Client: The target is a type II toxin-antitoxin system HicB family antitoxin from Actinomycetota.

Target sequence: MNNYTAVCRRSGDWWAVTVPEVKGIHSQVRRLAEAETMAREAIALFLDVASDSFAVTVRPEVPDAEDVLDALRAR

Starting binder: MSEVDRDRDAKEAARIVRRFVRRHAPRAELELFRRGSRYRFEIRLPRDGSPRNAPERRRRLERRLESELRRNGYAPDVEIVVR

Predicted structure:
């Protein structure tokens, strides 16, 4: 069973979701909790496979510490 | 149109796009952008040394792909961009 990784990076009001094992997938979700479902659907569509034939692991990436500090200061 | 019909159309569109890219622009990168119910397939052509023909080639590929999509199915929430 294939396992894909949904790498999630914060981008403004959205989480940008990419899949390193599948070049070319770019999804956006409002909440991190939506990332697995969105990535699963995008993978199934892009590779033309059944959406329940693979596993998806969500991996939120922590932004650079400087970027986090800048965002907090701008609040 | 129901959500099931929309998903089925998107899957068919993706198949057509992938086949088209492999056949007509095999060095291009295919990218899928999704936000909500909208799908955008971007076909990124490799840099070439002939900029004079790049806009014409882009338009030709876009028209041919759009025509193939129409001939084989309808995908109302699917956008095609060649760049």
């Amino acid at each position: 069973m294939n396992n894909y990784t949904a790498v999630c990076r914060r981008s403004g009001d959205w989480w940008a979701v990419t899949v390193p094992e599948v070049k070319g997938i770019h999804s956006q979700v409002r909440r991190l909790a939506e990332a697995e479902t969105m990535a699963r659907e995008a993978i199934a569509l892009f590779l033309d496979v059944a959406s329940d034939s693979f596993a998806v692991t969500v991996r939120p990436e922590v932004p650079d510490a400087e970027d986090v500090l800048d965002a907090l200061r701008a609040r | 149109m129901s959500e099931v019909d929309r998903d089925r159309d998107a899957k068919e569109a993706a198949r057509i796009v992938r086949r088209f890219v492999r056949r007509h622009a095999p060095r291009a990168e295919l990218e899928l952008f999704r936000r909500g119910s909208r799908y955008r397939f971007e076909i990124r052509l490799p840099r070439d040394g002939s900029p004079r023909n790049a806009p014409e080639r882009r338009r030709r590929l876009e028209r041919r792909l759009e025509s193939e999509l129409r001939r084989n199915g309808y995908a109302p929430d699917v956008e095609i961009v060649v760049r």

Consultant: All structures and binding effects here are computed, not measured.

Client: What is the verdict on the first step, E31Q/L32Q/R35E?

Consultant: Strongly detrimental, by prediction. In the starting binder, Leu32 pairs its backbone with target Gly24 and His26 and rests against Ala42 and Phe46. Binder Glu31 lies on target Gly24 and His26, while binder Arg35 meets target Trp14 and hydrogen-bonds to Gln28. The variant cannot be placed reliably. A polar glutamine in leucine's hydrophobic site is a plausible cause, but no substitution is isolated.

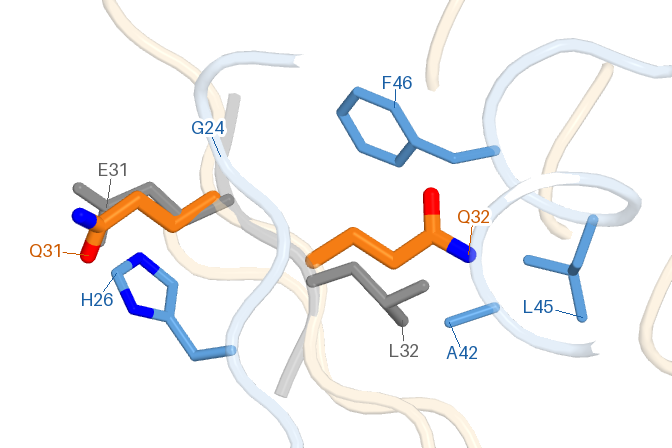
L32Q and E31Q overlaid on the earlier pose, with old side chains gray, new ones orange, and target residues including Gly24, His26 and Phe46 blue. Throughout, dashed lines are the polar contacts of just the one model drawn; the text counts only contacts that most of the models share.

Client: Would K11N/R34H disrupt binding?

Consultant: No, predicted binding looks undisturbed. Binder His34 loses arginine's salt bridge to target Glu41, but keeps the backbone bonds to His26 and Q28's neighboring stretch of strand, including Gln28 itself, and touches Ser27 as well as Met38. Binder Asn11 settles against target Leu45, which lysine only grazes. The salt bridge seems dispensable. The start remains the working design.

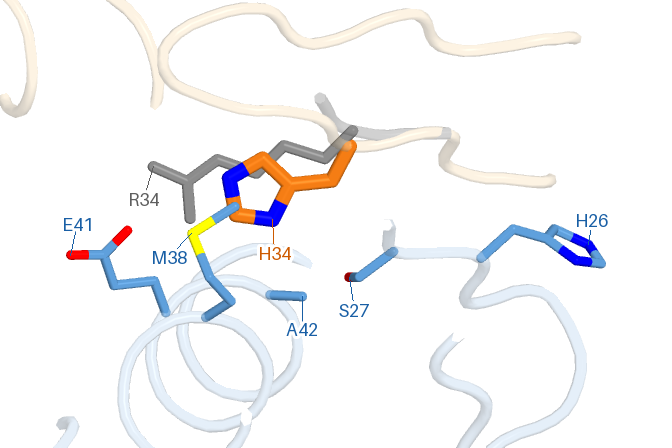
R34H beside target His26, Ser27, Met38 and Glu41.

Client: Is K11M/R35M harmful or helpful to the complex?

Consultant: Neither; it is modelled as roughly neutral and is not kept. Binder Met11 gains contact with target Leu45 and Asp48. Binder Met35 touches target Gln28, but gives up arginine's hydrogen bond there and its contact with Trp14. These changes may cancel, or each may matter little.

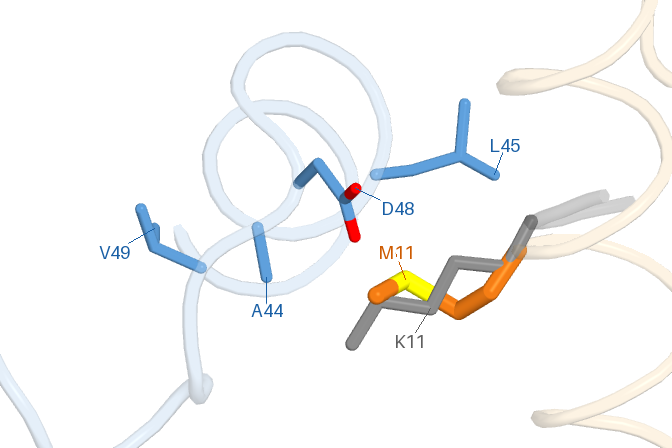
K11M near target Leu45 and Asp48.

Client: And the verdict on R35L alone?

Consultant: Neutral in the prediction, so the start stays. Binder Leu35 only brushes target Gln28, which suggests that arginine's contacts with Trp14 and Gln28 add little overall.

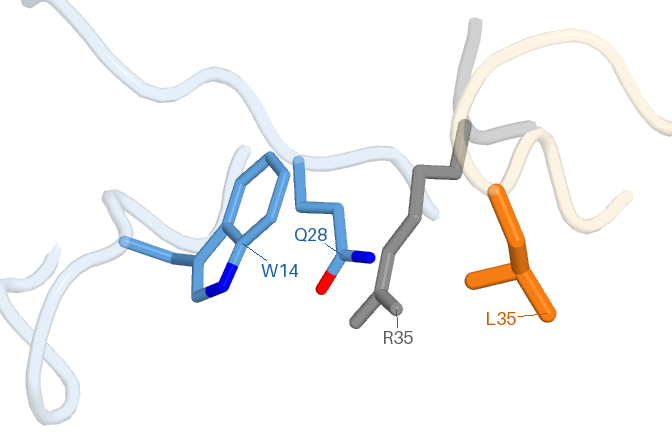
R35L with target Trp14 and Gln28.

Client: Would R34V/R35F disrupt binding?

Consultant: No, it enhances predicted binding. Binder Val34 gives up the salt bridge to target Glu41 and the backbone bond to Gln28, keeps His26 and Met38, and adds a hydrogen bond to Ser27 and contact with Ala42. Binder Phe35 merely skims target Gln28, while binder Glu31 gains a hydrogen bond to target His26. Valine favors strands and may suit this hydrophobic patch, though the credit cannot be divided. Both substitutions enter the working design.

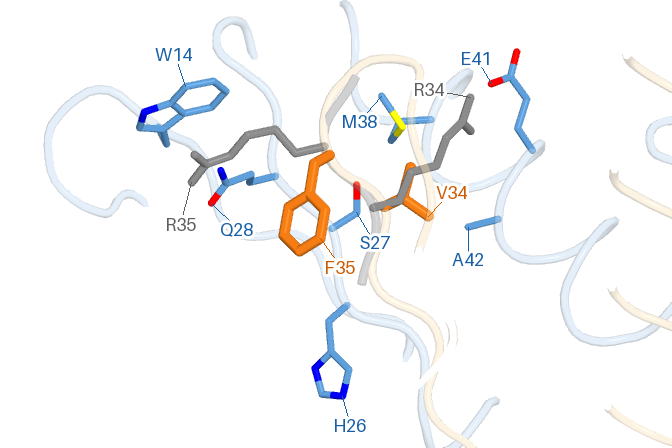
R34V/R35F among target His26, Ser27, Gln28, Met38 and Ala42.

Client: Does E31D/F33W harm or help?

Consultant: Neither, as modelled, and it is set aside. Binder Asp31 retains the hydrogen bond to target His26 and touches Gly24. Binder Trp33 lies against target His26 as phenylalanine does. A shorter acid and a larger ring apparently do the same jobs.

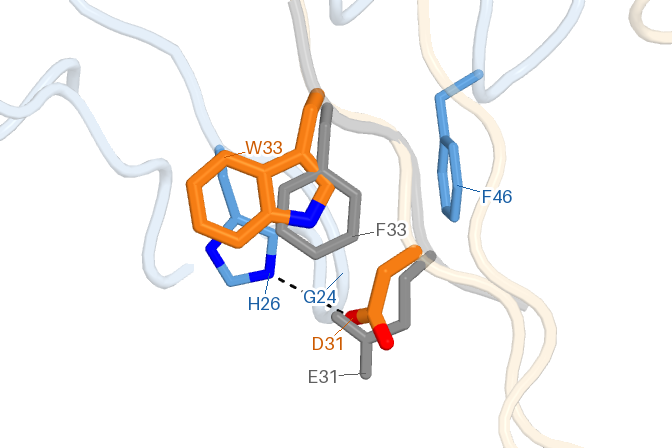
E31D/F33W beside target Gly24 and His26.

Client: Your verdict on R18Y/F35Q?

Consultant: Predicted to be very detrimental, with no dependable bound arrangement. In the working design, binder Arg18 forms a salt bridge with target Asp48 and hydrogen-bonds to the backbone of Leu45 and Phe46, at a helix end where positive charge is generally welcome. Tyrosine cannot reproduce that. Since binder Phe35 makes little contact, losing arginine is the likelier cause.

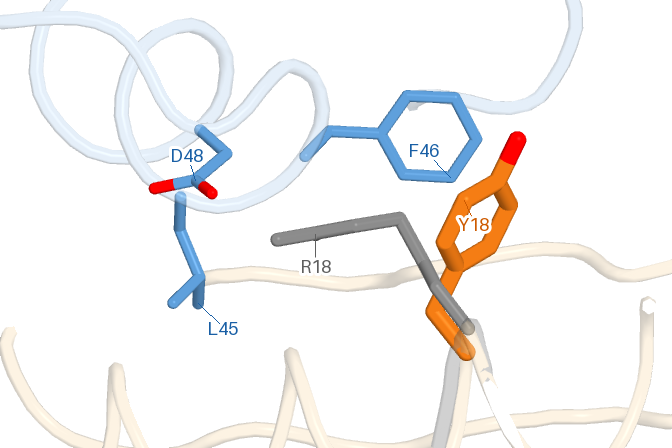
R18Y overlaid on the earlier pose, with target Leu45, Phe46 and Asp48.

Client: Would D9S/K11R/N53S disrupt binding?

Consultant: No, computed binding is about the same, and the working design stands. Binder positions 9 and 53 make no lasting target contact before or after. Binder Arg11 leans more firmly on target Leu45, while binder Glu31 lets go of target His26, possibly an even trade.

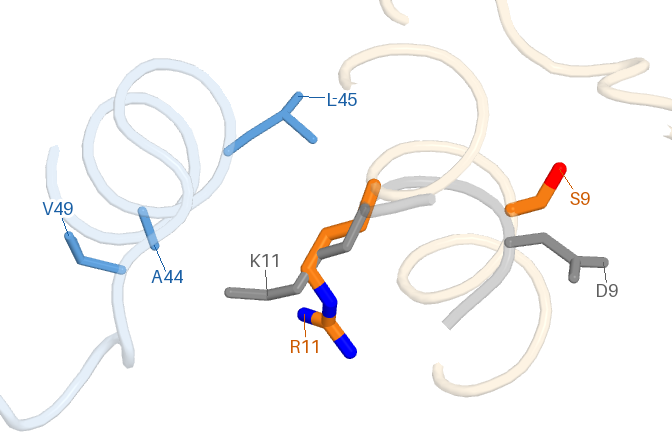
K11R and D9S, with target Ala44, Leu45 and Val49.

Client: Is F33S/F35N harmful or helpful?

Consultant: Harmful, according to the prediction. Binder Ser33 hardly reaches target His26, where phenylalanine supplies a broad ring, and binder Asn35 only grazes target Trp14 and Gln28. New contacts from binder Lys11 to target Leu45 and binder Tyr39 to target Glu41 do not compensate. The lost ring at 33 may be responsible, consistent with tryptophan being tolerated.

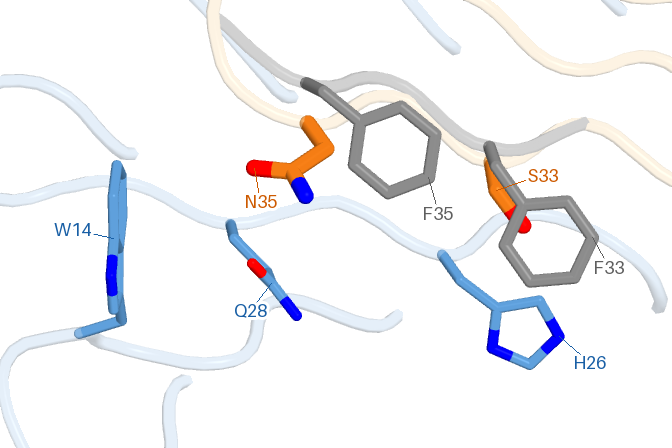
F33S/F35N near target Trp14, His26 and Gln28.

Client: What is the verdict on F33P?

Consultant: Severely detrimental, as computed; no trustworthy pose emerges. Proline removes the ring that meets target His26. It also constrains the backbone and lacks an amide hydrogen, so it probably distorts the strand between binder Leu32 and Val34, both of which pair with the target.

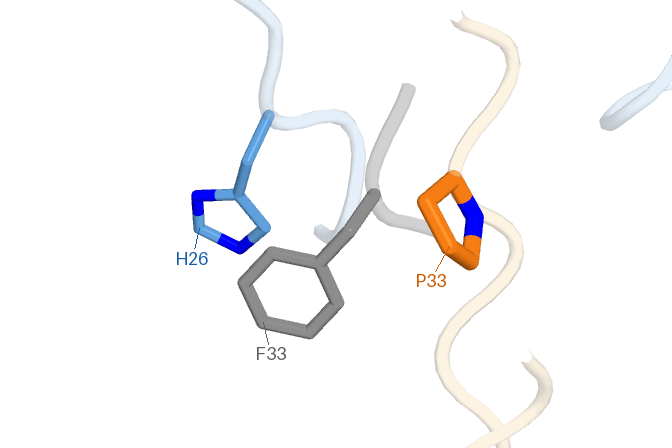
F33P overlaid on the earlier pose beside target His26.

Client: Would K11E/R15L disrupt binding?

Consultant: Yes, binding is predicted to weaken. Binder Arg15 forms a salt bridge with target Asp48, whereas Leu15 has no stable partner. Binder Glu11 contacts target Leu45, but binder Arg18 loses its bond to target Phe46, and binder Glu31 leaves target His26. Removing two positive charges and adding a negative one near that aspartate is probably unfavorable.

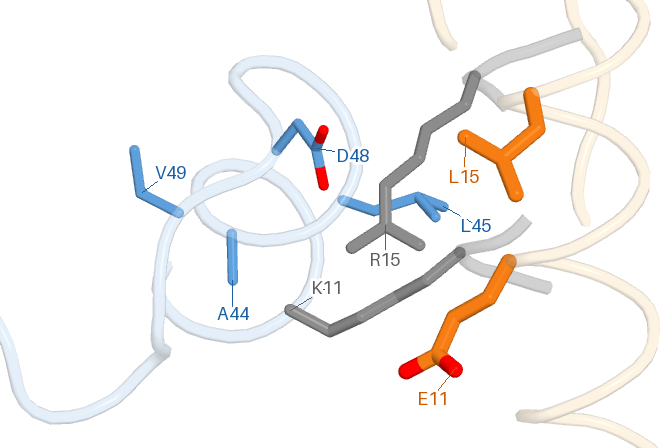
K11E/R15L near target Leu45 and Asp48.

Client: Is D7F/R44T/R57F harmful or helpful?

Consultant: Helpful, by prediction. Binder Asp7 has no regular target contact, but Phe7 rests on target Glu41 and Leu45, plausibly extending the hydrophobic interface, although binder Val34 loses touch with target Ala42. Binder positions 44 and 57 stay out of the interface, yet could contribute indirectly. All three substitutions join the working design.

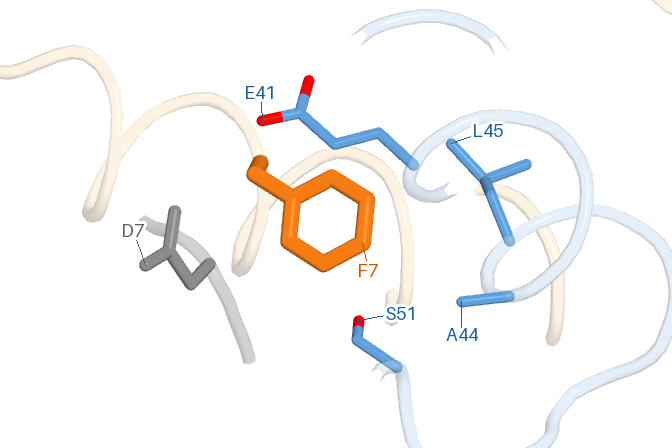
D7F beside target Glu41, Ala44 and Leu45.

Client: The verdict on K11Y/F35R/E79N?

Consultant: Detrimental in the model. Binder Tyr11 presses against target Ala44 and Leu45, binder Arg35 regains target Trp14 and the Gln28 hydrogen bond, and binder position 79 remains uninvolved. However, binder Tyr39 and Phe41 both lose target Leu45. The bulky newcomer at 11 may displace better packing.

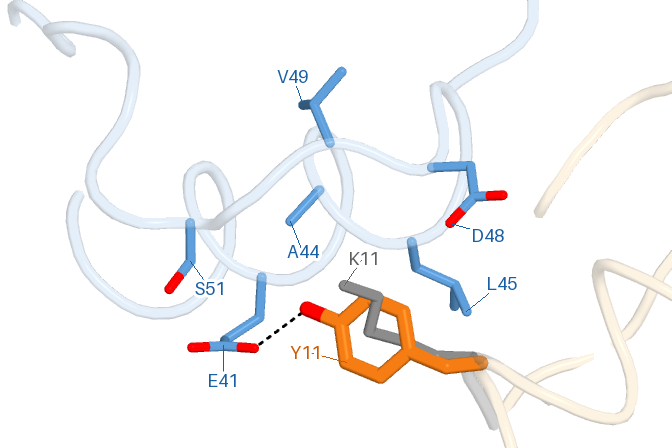
K11Y near target Ala44, Leu45 and Asp48.

Client: Would K11T/R18G disrupt binding?

Consultant: Yes, predicted binding drops sharply. Binder Thr11, like lysine, only skims the target. Binder Gly18 loses arginine's whole network with target Leu45, Phe46 and Asp48, and may loosen its own helix too. Both steps replacing Arg18 fare very poorly, which points to its importance, though neither changes it alone.

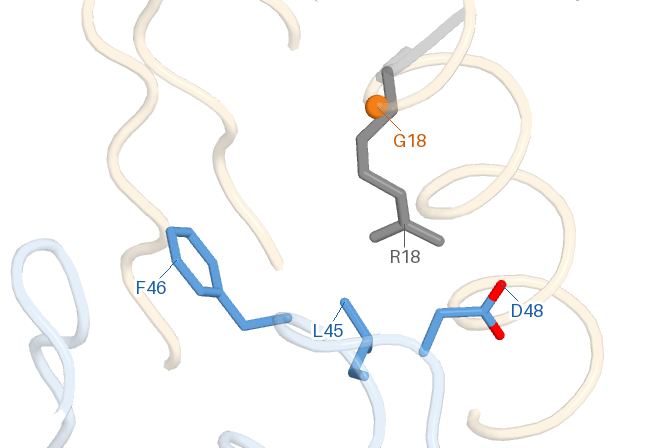
R18G with target Leu45, Phe46 and Asp48.

Client: Does D9M harm or help the complex?

Consultant: It is predicted to help, and is carried into the working design. Neither aspartate nor methionine at binder position 9 holds a target contact, so the contacts do not explain the gain. Methionine's greater preference for helices is one possibility.

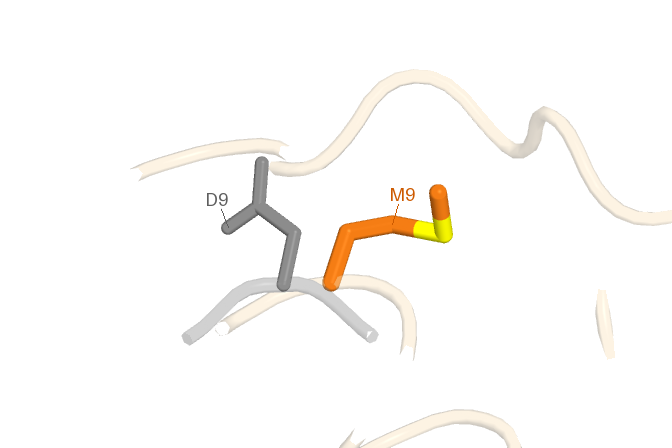
D9M, with no target residue close enough to draw.

Client: And the verdict on R8V/F20A/F35R?

Consultant: Detrimental, as predicted. Binder Arg35 exchanges phenylalanine's packing against target Ser27 and Gln28 for contact with Trp14 and a hydrogen bond to Gln28. Binder Val34 now touches target Ser27 but loses its hydrogen bond there. Binder positions 8 and 20 remain outside the interface, though changing them could destabilize the fold. The cause is unresolved.

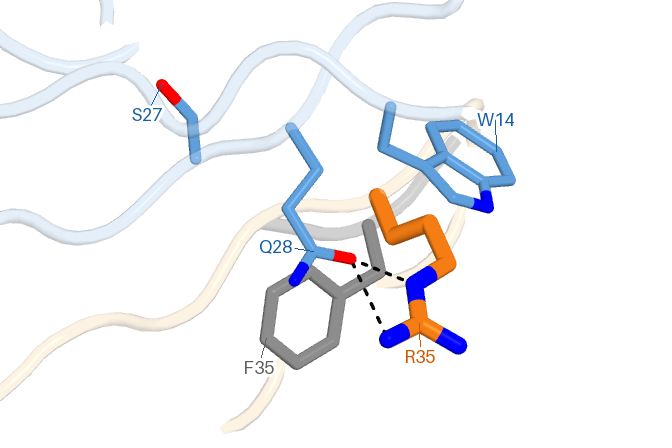
F35R beside target Trp14, Ser27 and Gln28.

Client: Which design comes out best?

Consultant: The one carrying D7F/D9M/R34V/R35F/R44T/R57F, predicted to bind far better than the start, with a confidently modelled interface.

Its sequence: MSEVDRFRMAKEAARIVRRFVRRHAPRAELELFVFGSRYRFEITLPRDGSPRNAPEFRRRLERRLESELRRNGYAPDVEIVVR

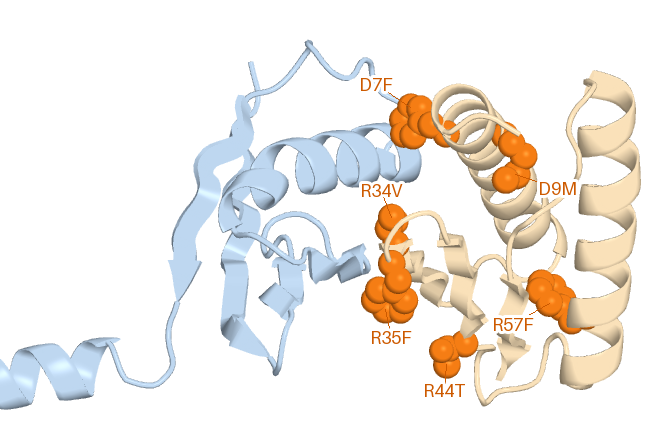
The whole final complex, with the target pale blue, the binder pale orange, and side chains differing from the start as orange spheres.

Client: So what does this target want from a binder?

Consultant: The predictions favor a binder strand whose positions 32 and 34 pair with the target backbone from Gly24 to Gln28. Hydrophobic binder Leu30, Leu32 and Val34 cover target Met38, Ala42 and Phe46, while an acid at binder 31 and an aromatic ring at 33 meet target His26. Binder position 35 is more permissive.

They also favor surrounding target Leu45 with binder Phe7, Ala14, Tyr39 and Phe41, and facing target Asp48 with binder Arg15 and Arg18. They argue against proline in the pairing strand and, less directly because the substitutions come in groups, against losing either arginine, making binder 32 or 33 polar, or placing an acid or a bulky ring at binder 11.